The starting design is a 75-residue minibinder that rests its first and third helices against an HTH gntR-type domain-containing protein from Sporomusaceae.

Target sequence: MLEKIERIKLSEEILRRLKEMIKSGKFGYGDKLPVEKRIAEIFGVSRTTVREALAVLEAEGWVTTKHGGGTYVKRVHGHDPIEPLTVMLGGNDTAILELMELRRILEGEVAMLAASRATDDDIVALHQVFRDMSQDIALGKDTASSDFAFHYRVARAAKNNTILSVISSLHELYYQVVHTNRWHWSKPKDYDRILSEHGAILHAIEKRQAAAAKKQMGIHLESTYHMIEEVLLKQGDAERQDQ

Starting binder sequence: DDDDSSDARLILLVLAVIPQYMSDSNDPEIREVVRELIERVKKIKNPRIRNMVIKLMAAALKYVGDDELLEELRS

Predicted structure:
Amino acid sequence: MLEKIERIKLSEEILRRLKEMIKSGKFGYGDKLPVEKRIAEIFGVSRTTVREALAVLEAEGWVTTKHGGGTYVKRVHGHDPIEPLTVMLGGNDTAILELMELRRILEGEVAMLAASRATDDDIVALHQVFRDMSQDIALGKDTASSDFAFHYRVARAAKNNTILSVISSLHELYYQVVHTNRWHWSKPKDYDRILSEHGAILHAIEKRQAAAAKKQMGIHLESTYHMIEEVLLKQGDAERQDQ
Amino acid sequence: DDDDSSDARLILLVLAVIPQYMSDSNDPEIREVVRELIERVKKIKNPRIRNMVIKLMAAALKYVGDDELLEELRS
């Protein structure tokens, strides 16, 4: 009599426990959950009970099943703009070029707004990040962090919290891809171009030249697109040669 | 040029609205905004940009499980 009711509650209890493990960080974003058999062993329940709990967990958006199998953790209840982009980019490095096209379209408009709206404090902050970038180059250091900081300050200078939130999410995804792939942002052949491009954006914003700010941001992000294309081609050649 | 600025503003609006929709997909006002955006994104002239935005919206609609709006996006 109570056994049928307890089977239903057992699946709900497994669901509850899996949610707690995700919330606590035992399974983080993008982590692969153990296979159904292993979960069943851990909790001392049937695989059918686990399968039912995982189906609900997926339906509620806590996890997803990918091609080739496996169940992976998603963000808890938080559906921000970056999660669809993460799905597009997962396991496909060429999707970074689509992200760059998106950045070029959006950040040109953002630079135009920044030129119109930047305060003196925003311009001071932009100059500081530009000096940090110059120093990184002079010391032979990677410029990914100062590049991120520069574009963040441009977005902040646009004086729109929604734009800042969207752009920050795109930048965090972009920077994560760069870091995970160990791409080096600055090489000696690029130093003069990198400084010239960022300096031109800063100059246009400082001089309140909205159309020029949009144009210079577009030039810069087109150059970045081609630099990533070059990295992807070398990555493909190295993989073929390393067999 | 005016088309590029209009497209950029539309993309920003999509990216701003999608999190609200994903948080409360049953709110009829938010859902109607998403339906209107679906019609507007289909009219983006640059096919590369249009396809990218459609992919983004499709991913969000799939994630929420809104099969009706997903079918509208794809029609």

On the binder's first helix, Ala8, Ile11, Leu12 and Leu15 cover a largely nonpolar patch that includes target Ile105, Leu106, Ile163 and Val166. On its third helix, Ile49, Met52, Leu56 and Ala59 add further packing, while Arg48 and Lys55 form salt bridges with target Glu101 and Glu98, respectively.

All structures and binding effects here are computed and would need confirming by experiment. Each design mutates the best binder so far, called the reference, and is compared with it.

True or false: tyrosine in place of Leu15, a first-helix residue touching target Val166, strengthens predicted binding.

Prediction: False; binding gets weaker. No reliable pose emerges, so contacts cannot explain the loss, though the ring may be too bulky.

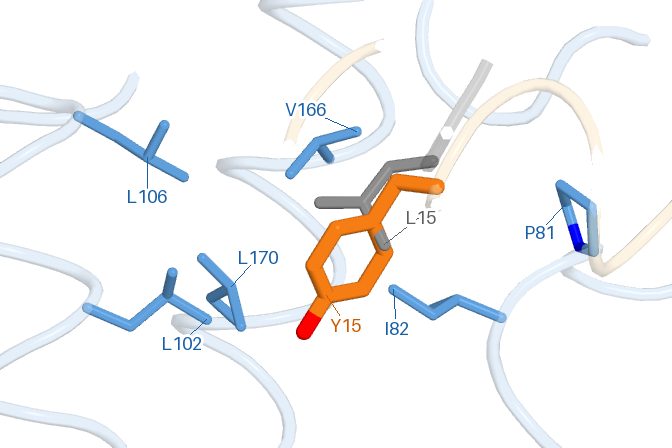
Tyrosine (orange) in place of Leu15 (gray), with target residues in blue, including Leu102, Leu106 and Val166. Here and below, any dashes link polar atoms that lie close in one sampled model; a bond that most other predictions lack is treated as absent in the text.

Is methionine in place of Pro19, which meets target Asp80 and Pro81 from the first helix, deleterious to modelled binding?

Prediction: No; it is highly advantageous, and this design becomes the reference. The binder shifts, Met19 lies against target Pro84 and Ser169, and binder Lys55 leaves target Met88. Methionine probably helps by offering a longer nonpolar side chain and restoring the backbone hydrogen-bond donor that proline lacks.

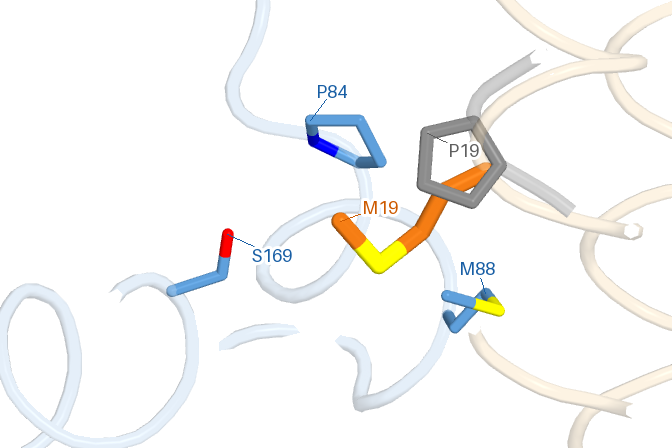
Methionine in place of Pro19, with target Pro84, Met88 and Ser169 and the old binder overlaid on the new pose.

Does arginine in place of Leu15, the neighbour of target Val166, push predicted affinity up or down?

Prediction: Down, sharply. The binder cannot be placed with confidence, but burying a charge in nonpolar surroundings would plausibly be costly.

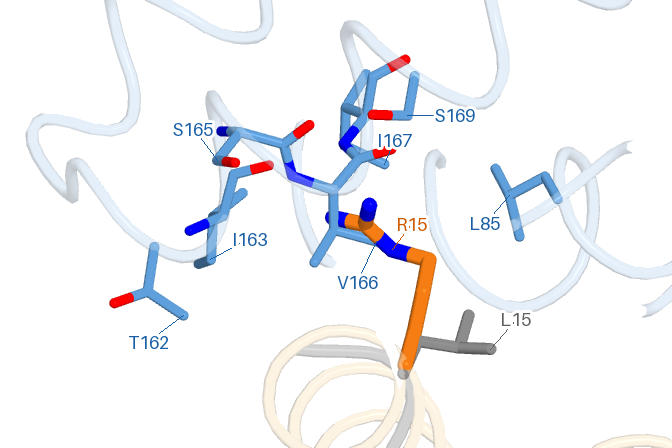
Arginine in place of Leu15, overlaid on the earlier pose, with target Leu85, Ile163 and Val166.

True or false: with proline in place of Ser25, a loop residue without lasting target contact, the binder is expected to bind less well than the reference.

Prediction: False; it binds about as well, and the reference stands. Proline makes no lasting contact either, which may be why the swap matters little.

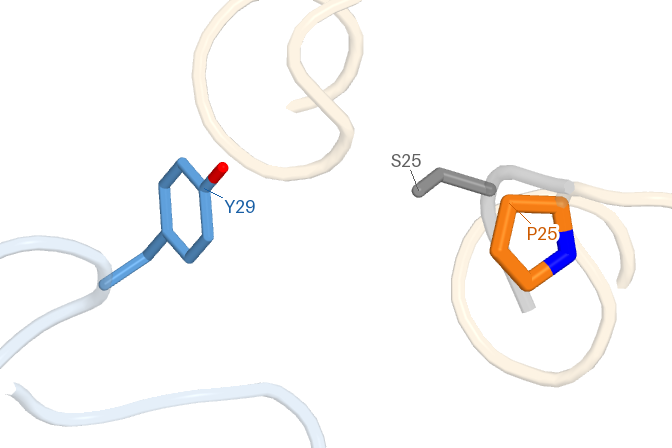
Proline in place of Ser25, with target Tyr29.

True or false: asparagine in place of Ala8, together with serine in place of Ala60, strengthens predicted binding. Ala8 touches target Glu109 from the first helix, and Ala60 touches target Met88 from the third.

Prediction: False; binding gets much weaker. Asn8 meets target Ile105 and hydrogen-bonds to Glu109, but binder Ser5 loses its own bond to that glutamate. Ser60 stays against target Met88. Either added polar group might shed water without enough in return, and this pair cannot separate them.

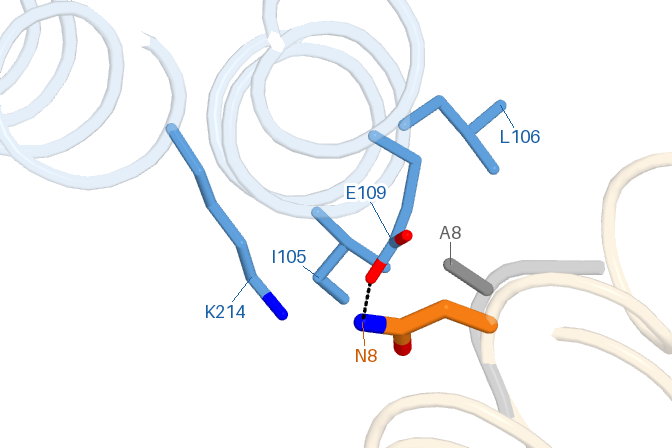
Asparagine in place of Ala8, with target Ile105, Leu106, Glu109 and Lys214.

Is arginine in place of Ala59, a third-helix residue now resting on target Met88, deleterious to computed binding?

Prediction: No; it is advantageous, and Arg59 joins Met19 in the reference. Arginine keeps the contact with target Met88 and hydrogen-bonds to its backbone, while binder Met19 gains target Leu85. The long side chain seems to supply packing along its stem and a polar anchor at its tip.

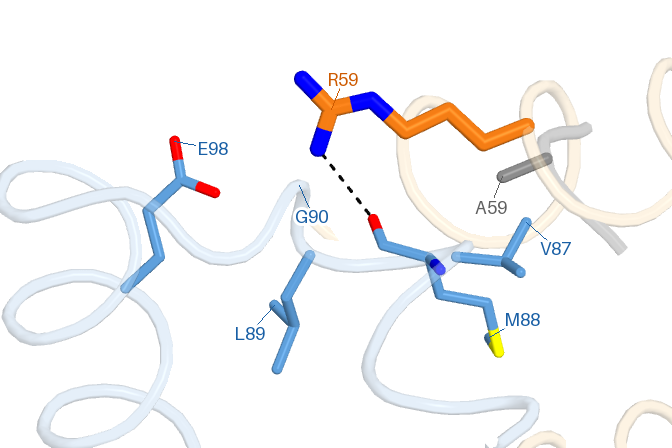
Arginine in place of Ala59, with target Met88, Gly90 and Glu98.

Which way does predicted affinity move with methionine in place of Leu15 and valine in place of Ala60? Leu15 contacts target Val166, while Ala60 only grazes target Met88.

Prediction: Down. Met15 reaches target Leu102 and Leu170 as well as Val166, and Val60 presses on target Met88. Elsewhere, binder Tyr63 gains a hydrogen bond to target Glu83, but binder Met22 and Leu56 lose target Met88 and Leu89, respectively. The added bulk may displace neighbours that already fit.

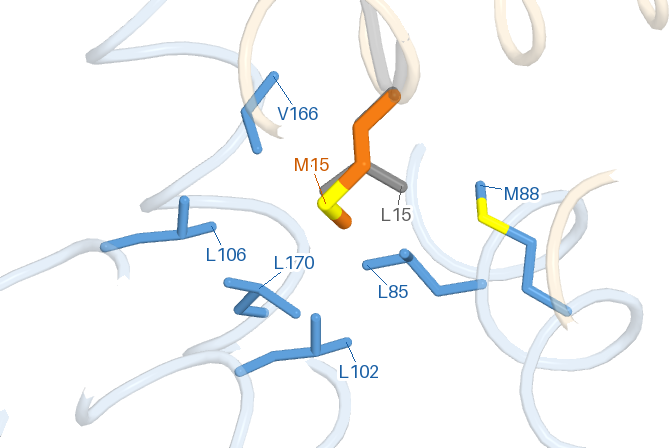
Methionine in place of Leu15, with target Leu102, Val166 and Leu170.

True or false: with tryptophan in place of Ile11, which lies against target Leu106 from the first helix, modelled binding falls below that of the reference.

Prediction: True, it binds far less well. Trp11 contacts target Leu102 and Ile105 instead, and binder Leu56 loses its hold on Leu102. The large ring probably intrudes on the third helix's packing.

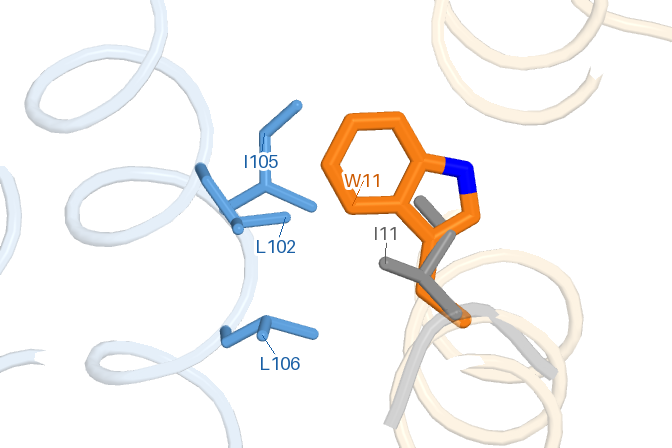
Tryptophan in place of Ile11, with target Leu102, Ile105 and Leu106.

True or false: asparagine in place of Met52, a third-helix residue spanning target Glu101, Leu102 and Ile105, strengthens predicted binding.

Prediction: False; binding gets much weaker. Asn52 hydrogen-bonds to target Glu101 but gives up methionine's packing, while binder Arg59 picks up target Gly90. A hydrogen bond that competes with water is likely a poor trade for nonpolar coverage.

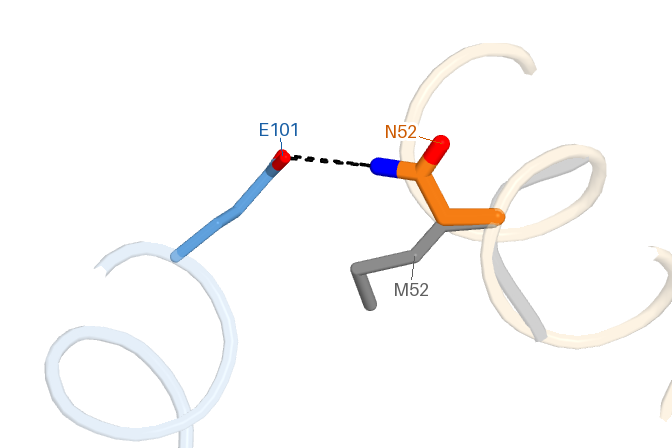
Asparagine in place of Met52, with target Glu101 and the old binder overlaid on the new pose.

Is glutamate in place of Leu15, combined with arginine in place of Asp24, deleterious to modelled binding? Leu15 sits against target Val166, whereas Asp24 lies in a loop with no persistent target partner.

Prediction: Yes, severely. There is no trustworthy pose to interpret. Charge at position 15 is the likelier culprit, given the earlier arginine there, but the loop mutation may contribute.

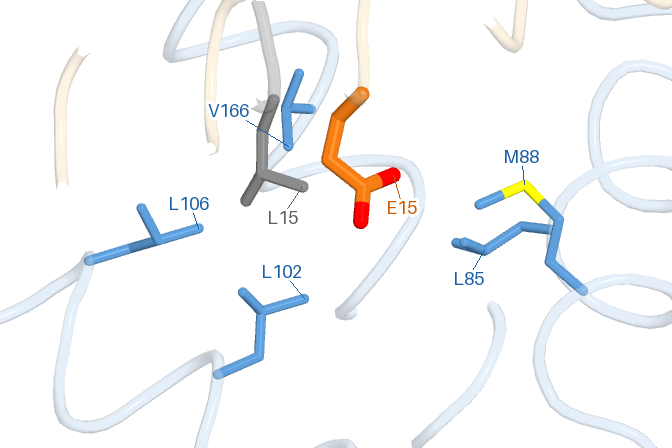
Glutamate in place of Leu15, with target Met88, Leu102, Leu106 and Val166.

In your opinion, does isoleucine in place of Leu56, a third-helix residue nestled against target Met88, Leu89 and Leu102, push computed affinity up or down?

Prediction: Down. Ile56 keeps the same partners, and binder Met19 and Arg59 even gain contacts, so the contacts do not explain the loss. Branching next to the backbone may suit this helical site less well.

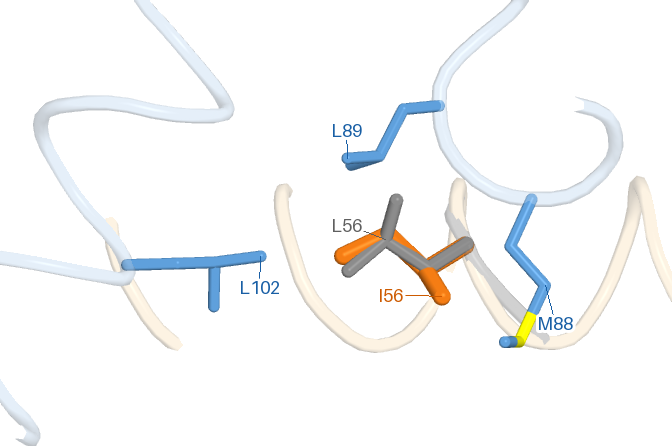
Isoleucine in place of Leu56, with target Met88, Leu89 and Leu102 and the old binder overlaid on the new pose.

True or false: with only valine in place of Ala60, which just brushes target Met88, the design is expected to bind less well than the reference.

Prediction: True, it binds less well. Val60 leans on target Met88, and binder Met22 again loses that contact, suggesting competition for space. Since valine is unfavorable alone, the earlier paired loss cannot be pinned on Met15.

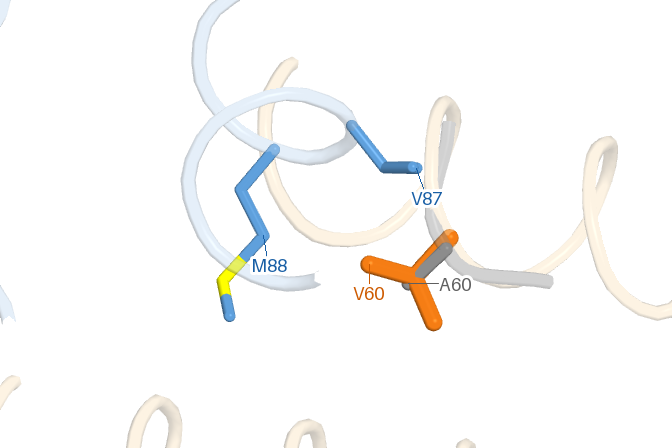
Valine in place of Ala60, with target Val87 and Met88.

True or false: asparagine in place of Ala8, which now touches target Ile105 and Glu109, strengthens predicted binding on its own.

Prediction: False; binding gets weaker. Asn8 retains both contacts and adds a hydrogen bond to Glu109, which apparently does not repay fitting a larger polar group here. The drop is milder than with Ser60 alongside, although the reference has changed since then.

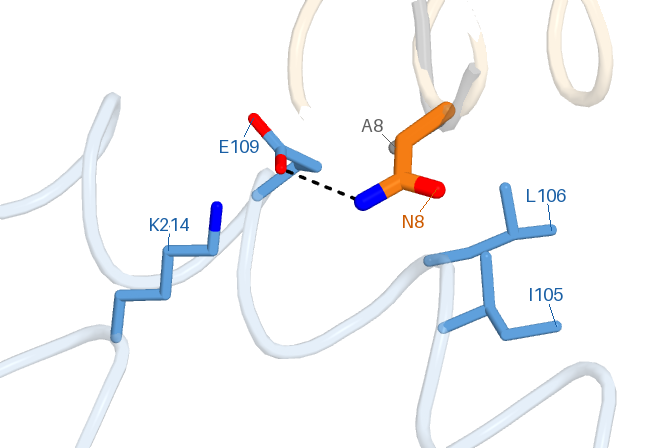
Asparagine in place of Ala8, with target Ile105, Leu106, Glu109 and Lys214.

Is histidine in place of Ala8, beside the same target Ile105 and Glu109, deleterious to computed binding?

Prediction: Yes, strongly. His8 likewise keeps both partners and hydrogen-bonds to Glu109. The ring fares worse than asparagine, which suggests that room is limited.

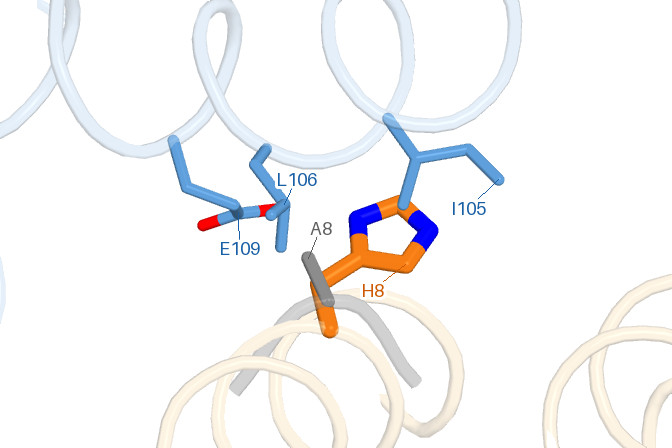
Histidine in place of Ala8, with target Ile105, Leu106 and Glu109.

Do arginine in place of Ser5 and methionine in place of Arg9 push predicted affinity up or down? Both sit on the first helix, where Ser5 hydrogen-bonds to target Glu109 and Arg9 skims it.

Prediction: Up, and both mutations enter the reference. Arg5 forms a salt bridge with target Glu109, while Met9 lightly touches target Glu109 and Leu113. Binder Asp4 pairs with target Lys214, and binder Leu15 and Arg59 gain target Met88 and Gly90, respectively. Better charge pairing may be responsible, but neither mutation can take sole credit.

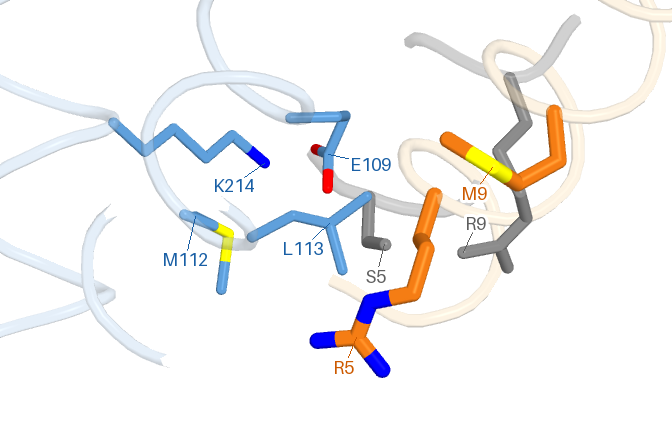
Arginine in place of Ser5 and methionine in place of Arg9, with target Glu109, Leu113 and Lys214.

True or false: with tyrosine in place of Leu12, a first-helix residue set among target Leu106, Ile163 and Val166, modelled binding falls short of the reference.

Prediction: True, by a wide margin. Tyr12 additionally reaches target Val110 and Ile167 and hydrogen-bonds to the backbone of Leu106, but binder Leu15 loses target Met88. The ring may overfill this nonpolar hollow.

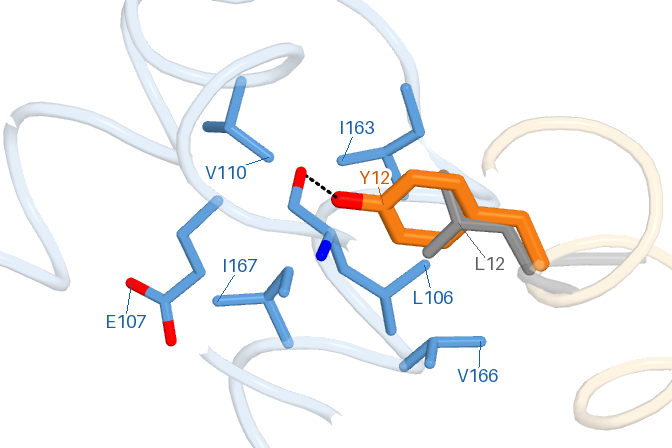
Tyrosine in place of Leu12, with target Leu106, Val110, Ile163, Val166 and Ile167.

True or false: isoleucine in place of Leu12, amid the same target Leu106, Ile163 and Val166, strengthens predicted binding.

Prediction: True, binding improves, and Ile12 is carried forward. It keeps those partners and adds target Thr162, while binder Met9 settles against target Leu113 and Ile163. Unlike tyrosine, isoleucine changes shape without adding volume, probably giving a closer fit.

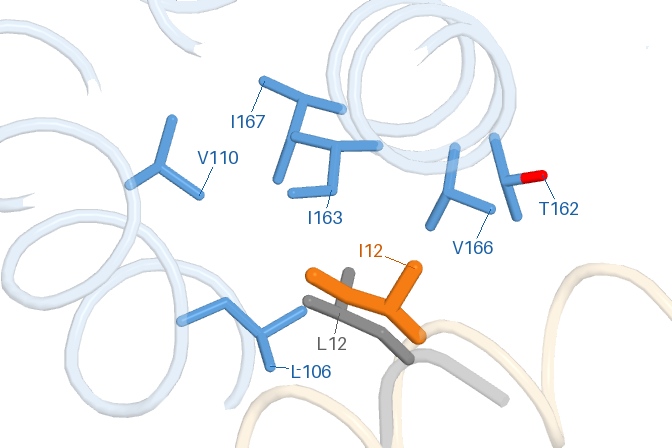
Isoleucine in place of Leu12, with target Leu106, Thr162, Ile163 and Val166.

Is isoleucine in place of Met22, which covers target Pro84, Val87 and Met88 from the first helix, deleterious to computed binding?

Prediction: No, it is about neutral, and the reference keeps Met22. Ile22 holds target Pro84 and Val87 but loses Met88, and binder Arg59 leaves target Gly90. Those contacts seem dispensable, so Val60's earlier penalty may involve more than displacing Met22.

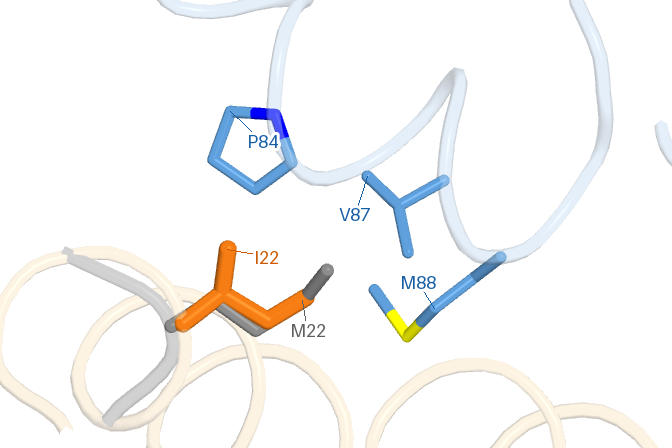
Isoleucine in place of Met22, with target Pro84, Val87 and Met88.

The best design overall carries Arg5, Met9, Ile12, Met19 and Arg59. It has a confidently modelled interface and is predicted to bind far better than the start.

Final binder sequence: DDDDRSDAMLIILVLAVIMQYMSDSNDPEIREVVRELIERVKKIKNPRIRNMVIKLMARALKYVGDDELLEELRS

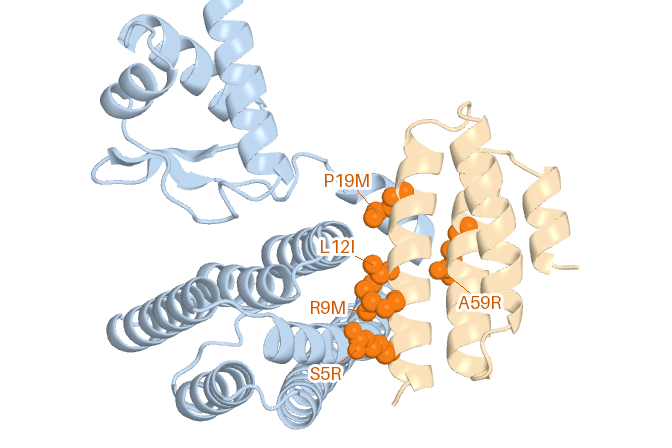
The final complex, with the target pale blue, the binder pale orange and the mutated side chains as orange spheres.

For this target, the predictions favor a nonpolar binder face of moderately sized side chains. Binder Ile11, Ile12 and Leu15 cover the patch around target Leu106 and Val166, binder Met19 covers target Pro84, Leu85 and Met88, and binder Met52 and Leu56 share target Leu102. Shape matters locally: isoleucine is preferred at binder position 12 and leucine at 56, while 22 accepts methionine or isoleucine.

Around that face, the predictions favor complementary charges, with binder Arg48 meeting target Glu101, binder Lys55 and Arg59 meeting target Glu98, and binder Asp4 meeting target Lys214. Arg5 and Met9 are favored as a pair, although Arg5's salt bridge is not among the final contacts. The predictions argue for keeping alanine at binder positions 8 and 60 and for avoiding aromatic rings at 11, 12 and 15, charge at 15, proline at 19 and a short polar residue at 52, even where a mutation offers a new hydrogen bond.